Target, the anaerobic benzoate catabolism transcriptional regulator from Bacillota: MQNDKVGSIIRKARLAHNMTQKQLADKMDISDKAISKWECGAGKPDICLILELSNVLGIDVRELLKVYEKS

Starting antibody Fv, with heavy (HC) and light (LC) chains each numbered sequentially: VH: EVQLLESGGGLVQPGGSLRLSCAASGFISGFGYMNWVRQAPGKGLEWVSSIFIPTGSTYYADSVKGRFTISRDNSKNTLYLQMNSLRAEDTAVYYCAGENRSLSMDVWGQGTTVTVSS VL: DIQMTQSPSSLSASVGDRVTITCRSSQRVFFFLNWYQQKPGKAPKLLIFVADTLQSGVPSRFRGSGSETDFTLTISGLQPEDSATYYCQQSISYPLTFGGGTKVEIK

Structure prediction before any mutation:
């Protein structure tokens, strides 16, 4: 549930920057399979990547950090 | 390096309004967030409000929600706090703080004092 | 809301002493924990961010440690200019919250 919401935030921000999943992955030096998993809610970003992801995409990092909240 | 200077504090009666300003010596677009933090006399620090600079999304402490409005004017490099329906418990020094990419407030103004008293 | 509990509320120590201040969060904050120093009549100053990283210009006698919910600020070799109030602050979620502060006094 939180993964789906966070995945949607990532996807919307990436598309607003006119980036492919591969382009975002290249900027972060990670696999585009990781981006795909996050965006579809099949996984969550490593906590160590959250700050970089928010910086690259210009999104509120605390919205991404919600994926680590207890529900 | 950006420097911050608050102004607009003063003495006001309960129910009154004040508008605080925080002038920046450089572009506030270089921060991720701008914050207002207050400190009542002899008390600790209390977060009041944040604005996320890239999108303009705003956030408020429950104690001020509905009464205070954070805003910015990028063309003037200025952050504002509109304070309405002021109460005695809003009496404090109000600090403006810039927040960096590591989610820490690394630039602070010197503060402006708001006193709400009959 | 995440409550930040700081201990002790005050302490008195001599120049050269080792001082330890603790900060405990009511929920997991991982490494999103900052320390600020505030001297009387002055604005707070960032000391340590992301739990253990010194801000530029901060003396190496200051050390941050901990993660998750339990954090420590250590001053090794206390100096007269370290007389101040120290605050921890979690930065993971709104509302952002500070500890109650620890006033450090020189004997």
């Amino acid at each position: 549930m939180q993964n789906d919401k966070v995945g949607s935030i990532i996807r919307k921000a990436r598309l607003a920057h006119n980036m492919t999943q591969k382009q975002l992955a290249d900027k972060m030096d990670i696999s585009d399979k990781a981006i795909s998993k996050w965006e579809c809610g099949a996984g969550k970003p490593d906590i160590c990547l959250i700050l970089e992801l928010s910086n690259v995409l210009g999104i509120d990092v605390r919205e991404l950090l919600k994926v680590y909240e207890k529900s | 390096e950006v420097q911050l200077l608050e102004s607009g504090g003063g003495l006001v009666q309960p129910g009154g309004s004040l508008r605080l300003s925080c002038a920046a010596s450089g572009f506030i677009s270089g921060f991720g967030y701008m914050n207002w933090v207050r400190q009542a006399p002899g008390k600790g620090l209390e977060w009041v409000s944040s604005i996320f600079i890239p999108t303009g999304s705003t956030y408020y402490a429950d104690s001020v929600k509905g009464r205070f409005t954070i805003s910015r004017d990028n063309s003037k490099n200025t952050l504002y706090l509109q304070m309405n329906s002021l109460r005695a418990e809003d009496t404090a020094v109000y600090y403006c703080a810039g927040e960096n990419r590591s989610l820490s407030m690394d630039v602070w103004g010197q503060g402006t004092t708001v006193t709400v008293s009959s | 809301d995440i409550q930040m509990t700081q201990s002790p509320s005050s302490l008195s120590a001599s120049v050269g002493d080792r001082v330890t201040i603790t900060c405990r969060s009511s929920q997991r904050v991982f490494f999103f924990l900052n320390w600020y120093q505030q001297k009387p009549g002055k604005a707070p100053k960032l000391l340590i961010f992301v739990a253990d990283t010194l801000q530029s210009g901060v003396p190496s006698r200051f050390r941050g440690s901990g993660s998750e919910t339990d954090f420590t600020l250590t001053i090794s070799g206390l100096q007269p200019e370290d007389s101040a109030t120290y605050y921890c602050q979690q930065s993971i979620s709104y509302p952002l919250t500070f500890g109650g502060g620890t006033k450090v006094e020189i004997k």

All structures and effects here are computed predictions, and no binding has been measured.

## Candidate 1

HC R101Q with LC L96E leaves predicted affinity about level, so the starting design remains the parent, the best so far. HC Q101 trades arginine's hold on target N55 for a hydrogen bond to target S54 and contact with V61. LC E96 adds a salt bridge to target R62, but HC Y33 and L103 lose some packing, which may offset it.

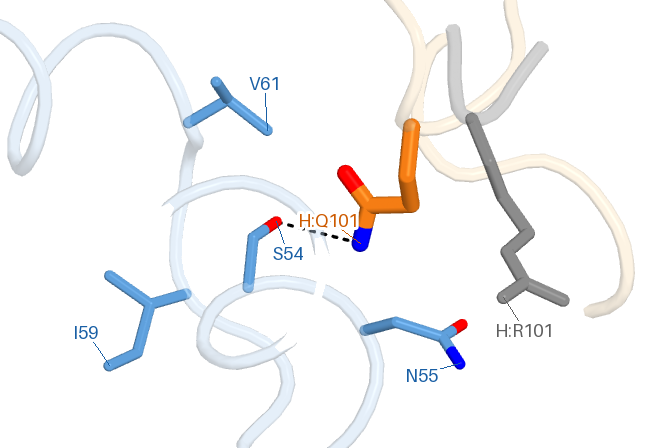
HC R101Q beside target S54, N55, I59 and V61, with the old side chain gray, the new one orange and the target blue. Here and below, any dashes link polar atoms that lie close in one sampled model; a bond that most other predictions lack is treated as absent in the text.

## Candidate 2

LC F30D and LC Y94E are predicted to be tolerated, without displacing the parent. LC E94 replaces a hydrogen bond to target R62 with a salt bridge. LC D30 still touches target I47 but lacks the phenyl ring's contact with Y68, so gain and loss may cancel.

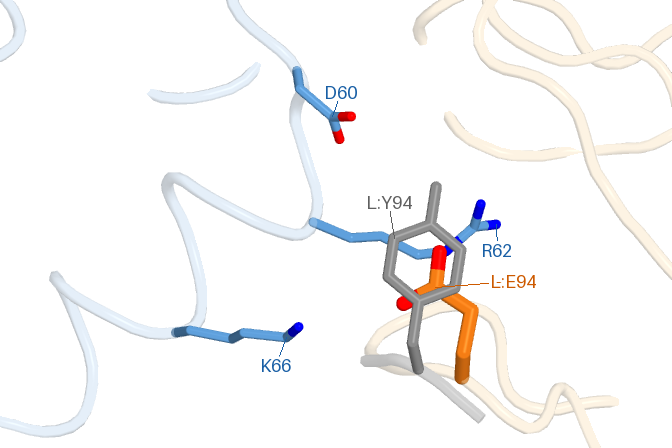
LC Y94E with target D60, R62 and K66.

## Candidate 3

Swapping in LC F31N and LC S91E is predicted to weaken binding sharply, and no reliable complex emerges. In the parent, LC F31 rests against target I47, a hydrophobic partner less suited to asparagine. LC S91 bonds to target R62 through its backbone, so a longer side chain might only crowd the site.

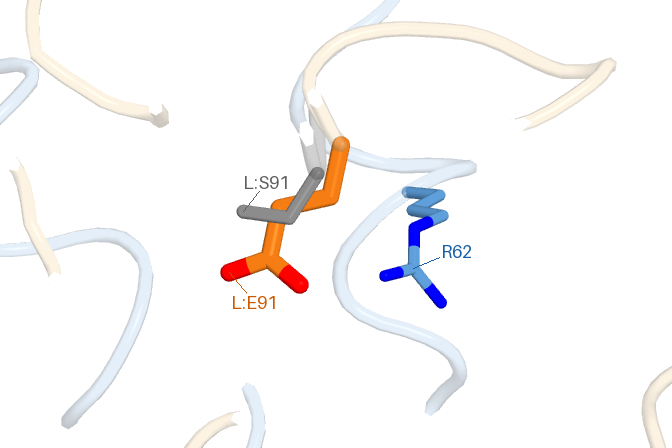
LC S91E overlaid on the parent's pose, with target R62.

## Candidate 4

With HC Y33L and HC R101K, predicted affinity rises, and this candidate becomes the parent. HC L33 gives up tyrosine's hydrogen bonds to target D60 and the V61 backbone, lying against R62 instead. HC K101 stays on target N55, now with a backbone hydrogen bond. LC Y94 shifts its hydrogen bond from target R62 to D60, and LC F31 reaches target C48. These mixed changes do not clearly explain the gain.

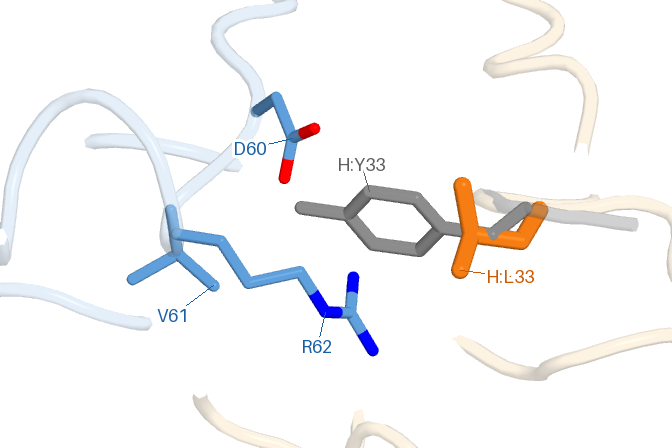
HC Y33L with target D60, V61 and R62.

## Candidate 5

HC F52Y plus LC F30A is predicted to bind far worse, with no dependable placement on the target. The parent's HC F52 covers the target's G58–D60 loop, where tyrosine must accommodate an extra hydroxyl. Alanine removes the LC F30 ring that meets target I47. Either swap could be responsible.

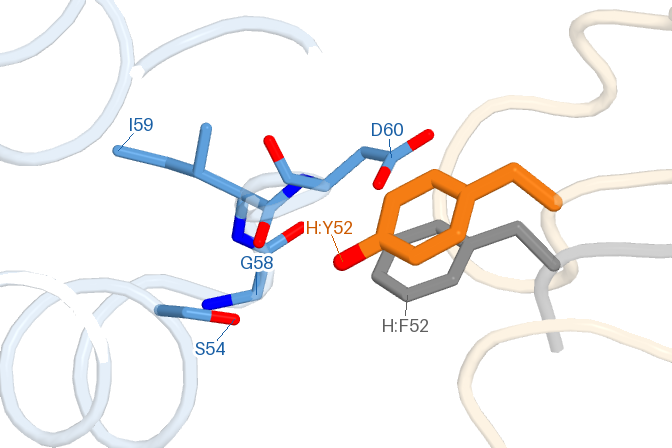
HC F52Y with target S54, G58, I59 and D60.

## Candidate 6

The predicted effect of LC R28L and LC I92L is negative. LC R28 forms a salt bridge with target E69, whereas leucine finds no stable partner. LC L92 touches target L65 just as isoleucine does. The missing charge pair is the likelier cause, although HC L33, HC K101 and LC Y94 also lose contacts.

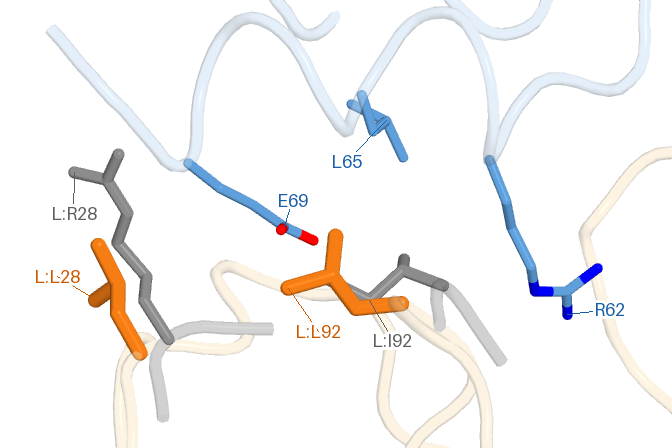
LC I92L and LC R28L with target R62, L65 and E69.

## Candidate 7

Predicted affinity falls steeply with HC L103G and LC Y94S, and the binding mode becomes uncertain. HC L103 normally sits against target L51 and V61, while LC Y94 spans target D60 and R62. Shrinking both probably hollows out the middle of the interface.

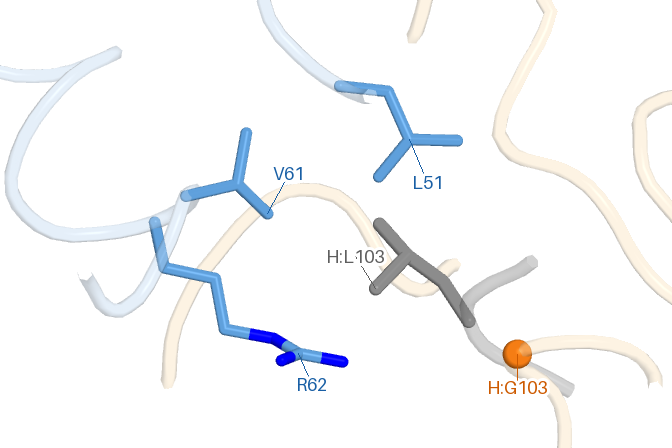
HC L103G superposed on the parent's pose, with target L51, V61 and R62.

## Candidate 8

HC F52Y and HC L103V have a neutral predicted effect, and the parent stands. HC Y52 keeps the ring against target G58, I59 and D60 and adds hydrogen bonds to their backbone. The shorter HC V103 retains target L51 but loses V61, and HC Y59 lets go of target D60. Since tyrosine fits here, LC F30A or the pairing becomes the suspect in candidate 5.

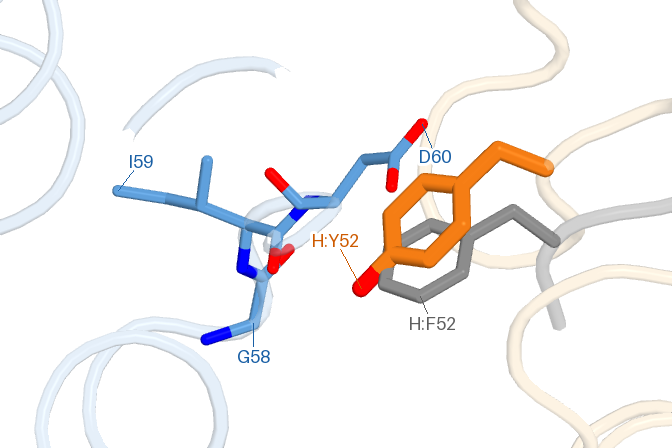
HC F52Y with target G58, I59 and D60.

## Candidate 9

Together, HC P54T and HC E99W are predicted to be severely damaging, leaving no trustworthy pose. The parent's HC P54 touches target G58 and may stiffen CDR-H2. HC E99 pairs with target R62, a salt bridge that bulky, uncharged tryptophan cannot make. Their separate costs are unknown.

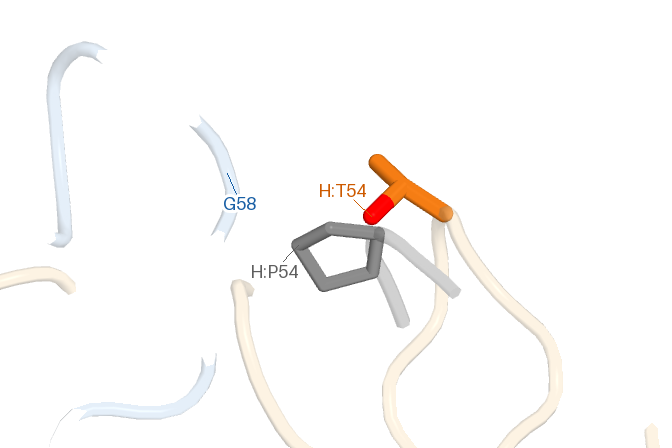
HC P54T placed on the parent's pose, with target G58.

## Candidate 10

A candidate carrying HC S102D and LC Y94I is predicted to bind worse. HC position 102 only grazes target L51 either way, so aspartate brings a charge with no evident partner. LC I94 stays against target R62 but loses tyrosine's packing and hydrogen bond with D60, suggesting that a purely hydrophobic side chain serves this charged patch poorly.

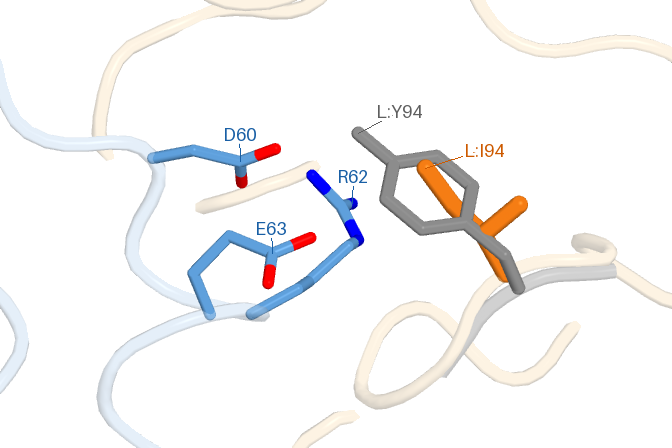
LC Y94I with target D60, R62 and E63.

## Candidate 11

HC F52M combined with LC Y94N is predicted to weaken binding. Of the target's G58–D60 loop, HC M52 touches only D60, where phenylalanine covers the whole stretch. LC N94 loses target D60 and hardly reaches R62. Both swaps remove a broad ring, and the reduced coverage plausibly explains the decline.

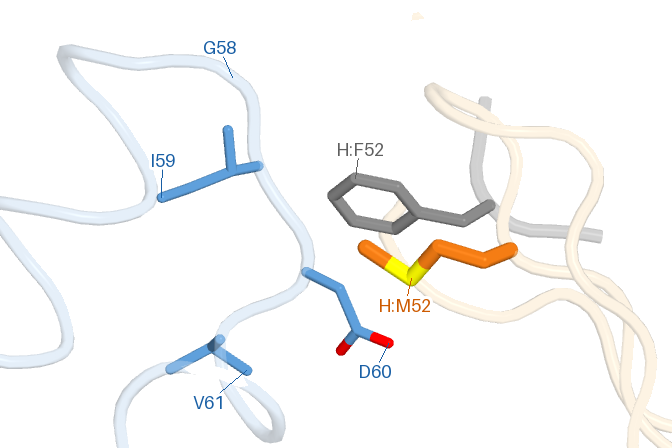
HC F52M with target G58, I59, D60 and V61.

## Candidate 12

HC L33Y, HC K101Y and LC F30R are predicted to strengthen binding, and all three pass into the new parent. The restored HC Y33 again hydrogen-bonds to target D60 and the V61 backbone. HC Y101 lies across target S54 and N55, giving up lysine's backbone bond. LC R30 keeps contact with target I47 and adds a salt bridge to E69, a sensible use of arginine's long stem and charged tip. Any of them may contribute.

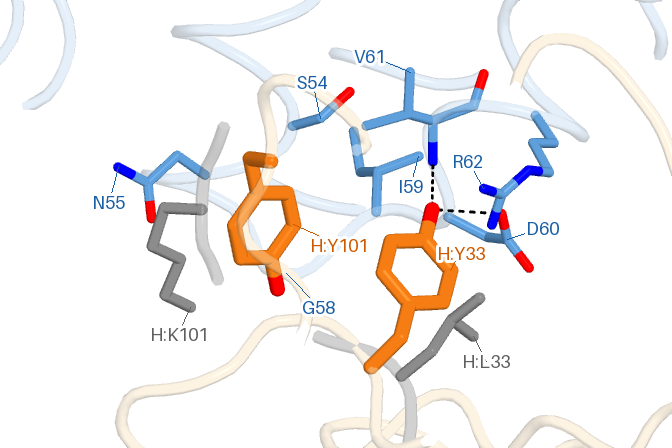
HC K101Y and HC L33Y with target S54, N55, G58, I59, D60, V61 and R62.

## Candidate 13

For HC Y33H, HC Y101F and LC R30Y, predicted affinity falls. HC H33 hydrogen-bonds to target D60 and R62, but loses the packing on D60 and the bond to the V61 backbone. LC Y30 reduces the salt bridge with target E69 to a hydrogen bond. HC F101 preserves the contacts with target S54 and N55, so the other swaps seem likelier causes.

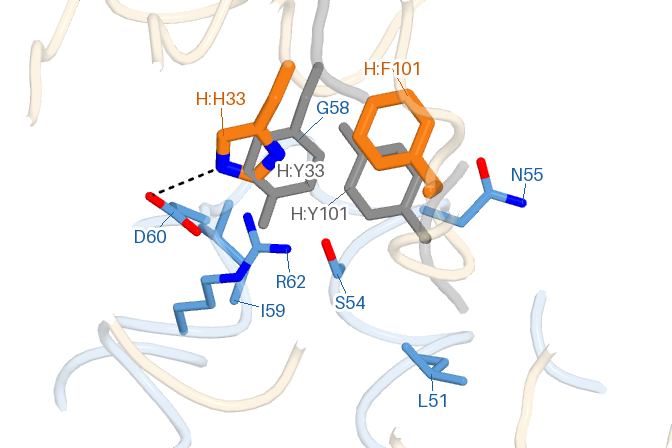
HC Y101F and HC Y33H with target L51, S54, N55, G58, I59, D60 and R62.

## Candidate 14

The pairing of HC I53L and LC Y94E is predicted to be advantageous, and it becomes the parent. Neither residue at HC 53 makes lasting contact with the target, so any effect there is presumably indirect. LC E94 turns a hydrogen bond to target R62 into a salt bridge, despite the like-charged E63 nearby, and HC Y33 gains contacts with target V61 and R62. The same glutamate brings no net gain in candidate 2, so its value may depend on the accompanying residues.

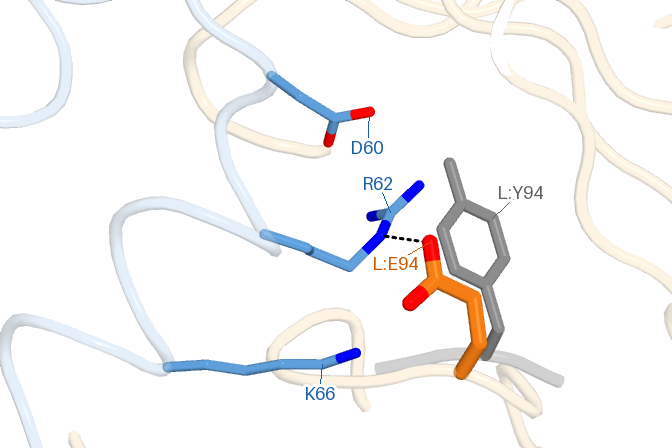
LC Y94E with target D60, R62 and K66.

## Candidate 15

HC F52D and HC Y101P have a strongly negative predicted effect, and no convincing complex forms. Aspartate replaces the ring over the target's G58–D60 loop with a charge that may repel D60. Proline removes the ring covering target S54, N55 and V61 and could distort CDR-H3.

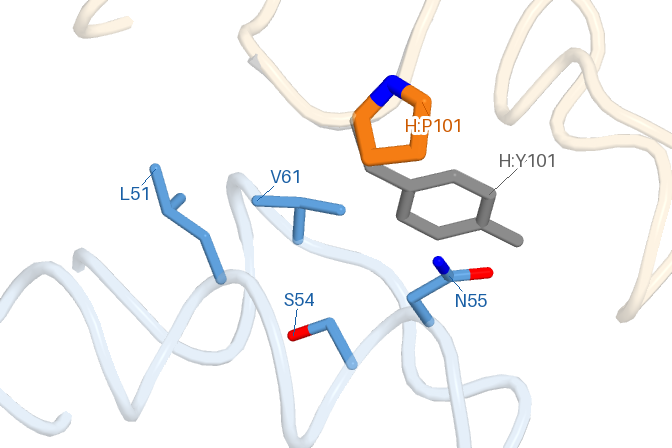
HC Y101P mapped onto the parent's pose, with target L51, S54, N55 and V61.

## Candidate 16

With HC Y59D, LC R30D and LC E94Q, the Fv is predicted to bind much worse, and its position cannot be established. The parent's HC Y59 hydrogen-bonds to target D60 and LC R30 pairs with target E69, so both aspartates would face acids. LC Q94 lacks the charge that pairs with target R62. LC D30 is tolerated in candidate 2, which suggests the losses compound here.

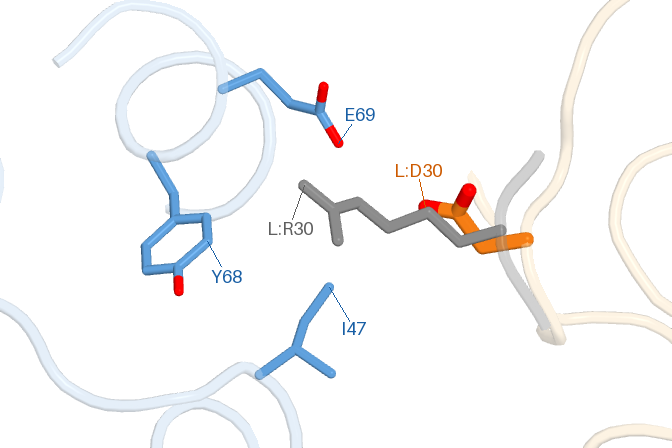
LC R30D with target I47, Y68 and E69.

## What the predictions favor

Candidate 14 is the best overall and is predicted to bind far better than the start. Its net swaps are HC I53L, HC R101Y, LC F30R and LC Y94E.

Final sequence: VH: EVQLLESGGGLVQPGGSLRLSCAASGFISGFGYMNWVRQAPGKGLEWVSSIFLPTGSTYYADSVKGRFTISRDNSKNTLYLQMNSLRAEDTAVYYCAGENYSLSMDVWGQGTTVTVSS VL: DIQMTQSPSSLSASVGDRVTITCRSSQRVRFFLNWYQQKPGKAPKLLIFVADTLQSGVPSRFRGSGSETDFTLTISGLQPEDSATYYCQQSISEPLTFGGGTKVEIK

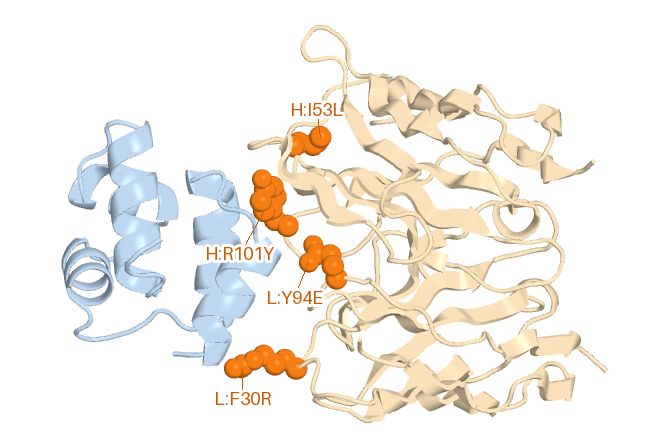
The final complex, with the target pale blue, the binder pale orange and side chains that differ from the start as orange spheres.

The predictions favor charges that complement the target: HC E99 and LC E94 around target R62, and LC R28 and R30 beside target E69. They also favor rings over the target's S54–V61 stretch, with phenylalanine or tyrosine at HC 52 and tyrosine at HC 101. Tyrosines at HC 33 and 59 supply hydrogen bonds to target D60, although leucine at HC 33 also appears in an improved candidate. Hydrophobic side chains at HC 103, LC 31 and LC 32 cover the target patch of I47, L51, V61 and L65.

Most swaps come in combination, so these preferences are inferences. The predictions argue against removing the salt bridges, placing acids at HC 52 or 59 near target D60, crowding LC 91, and shrinking central side chains such as HC 103 and LC 94 together.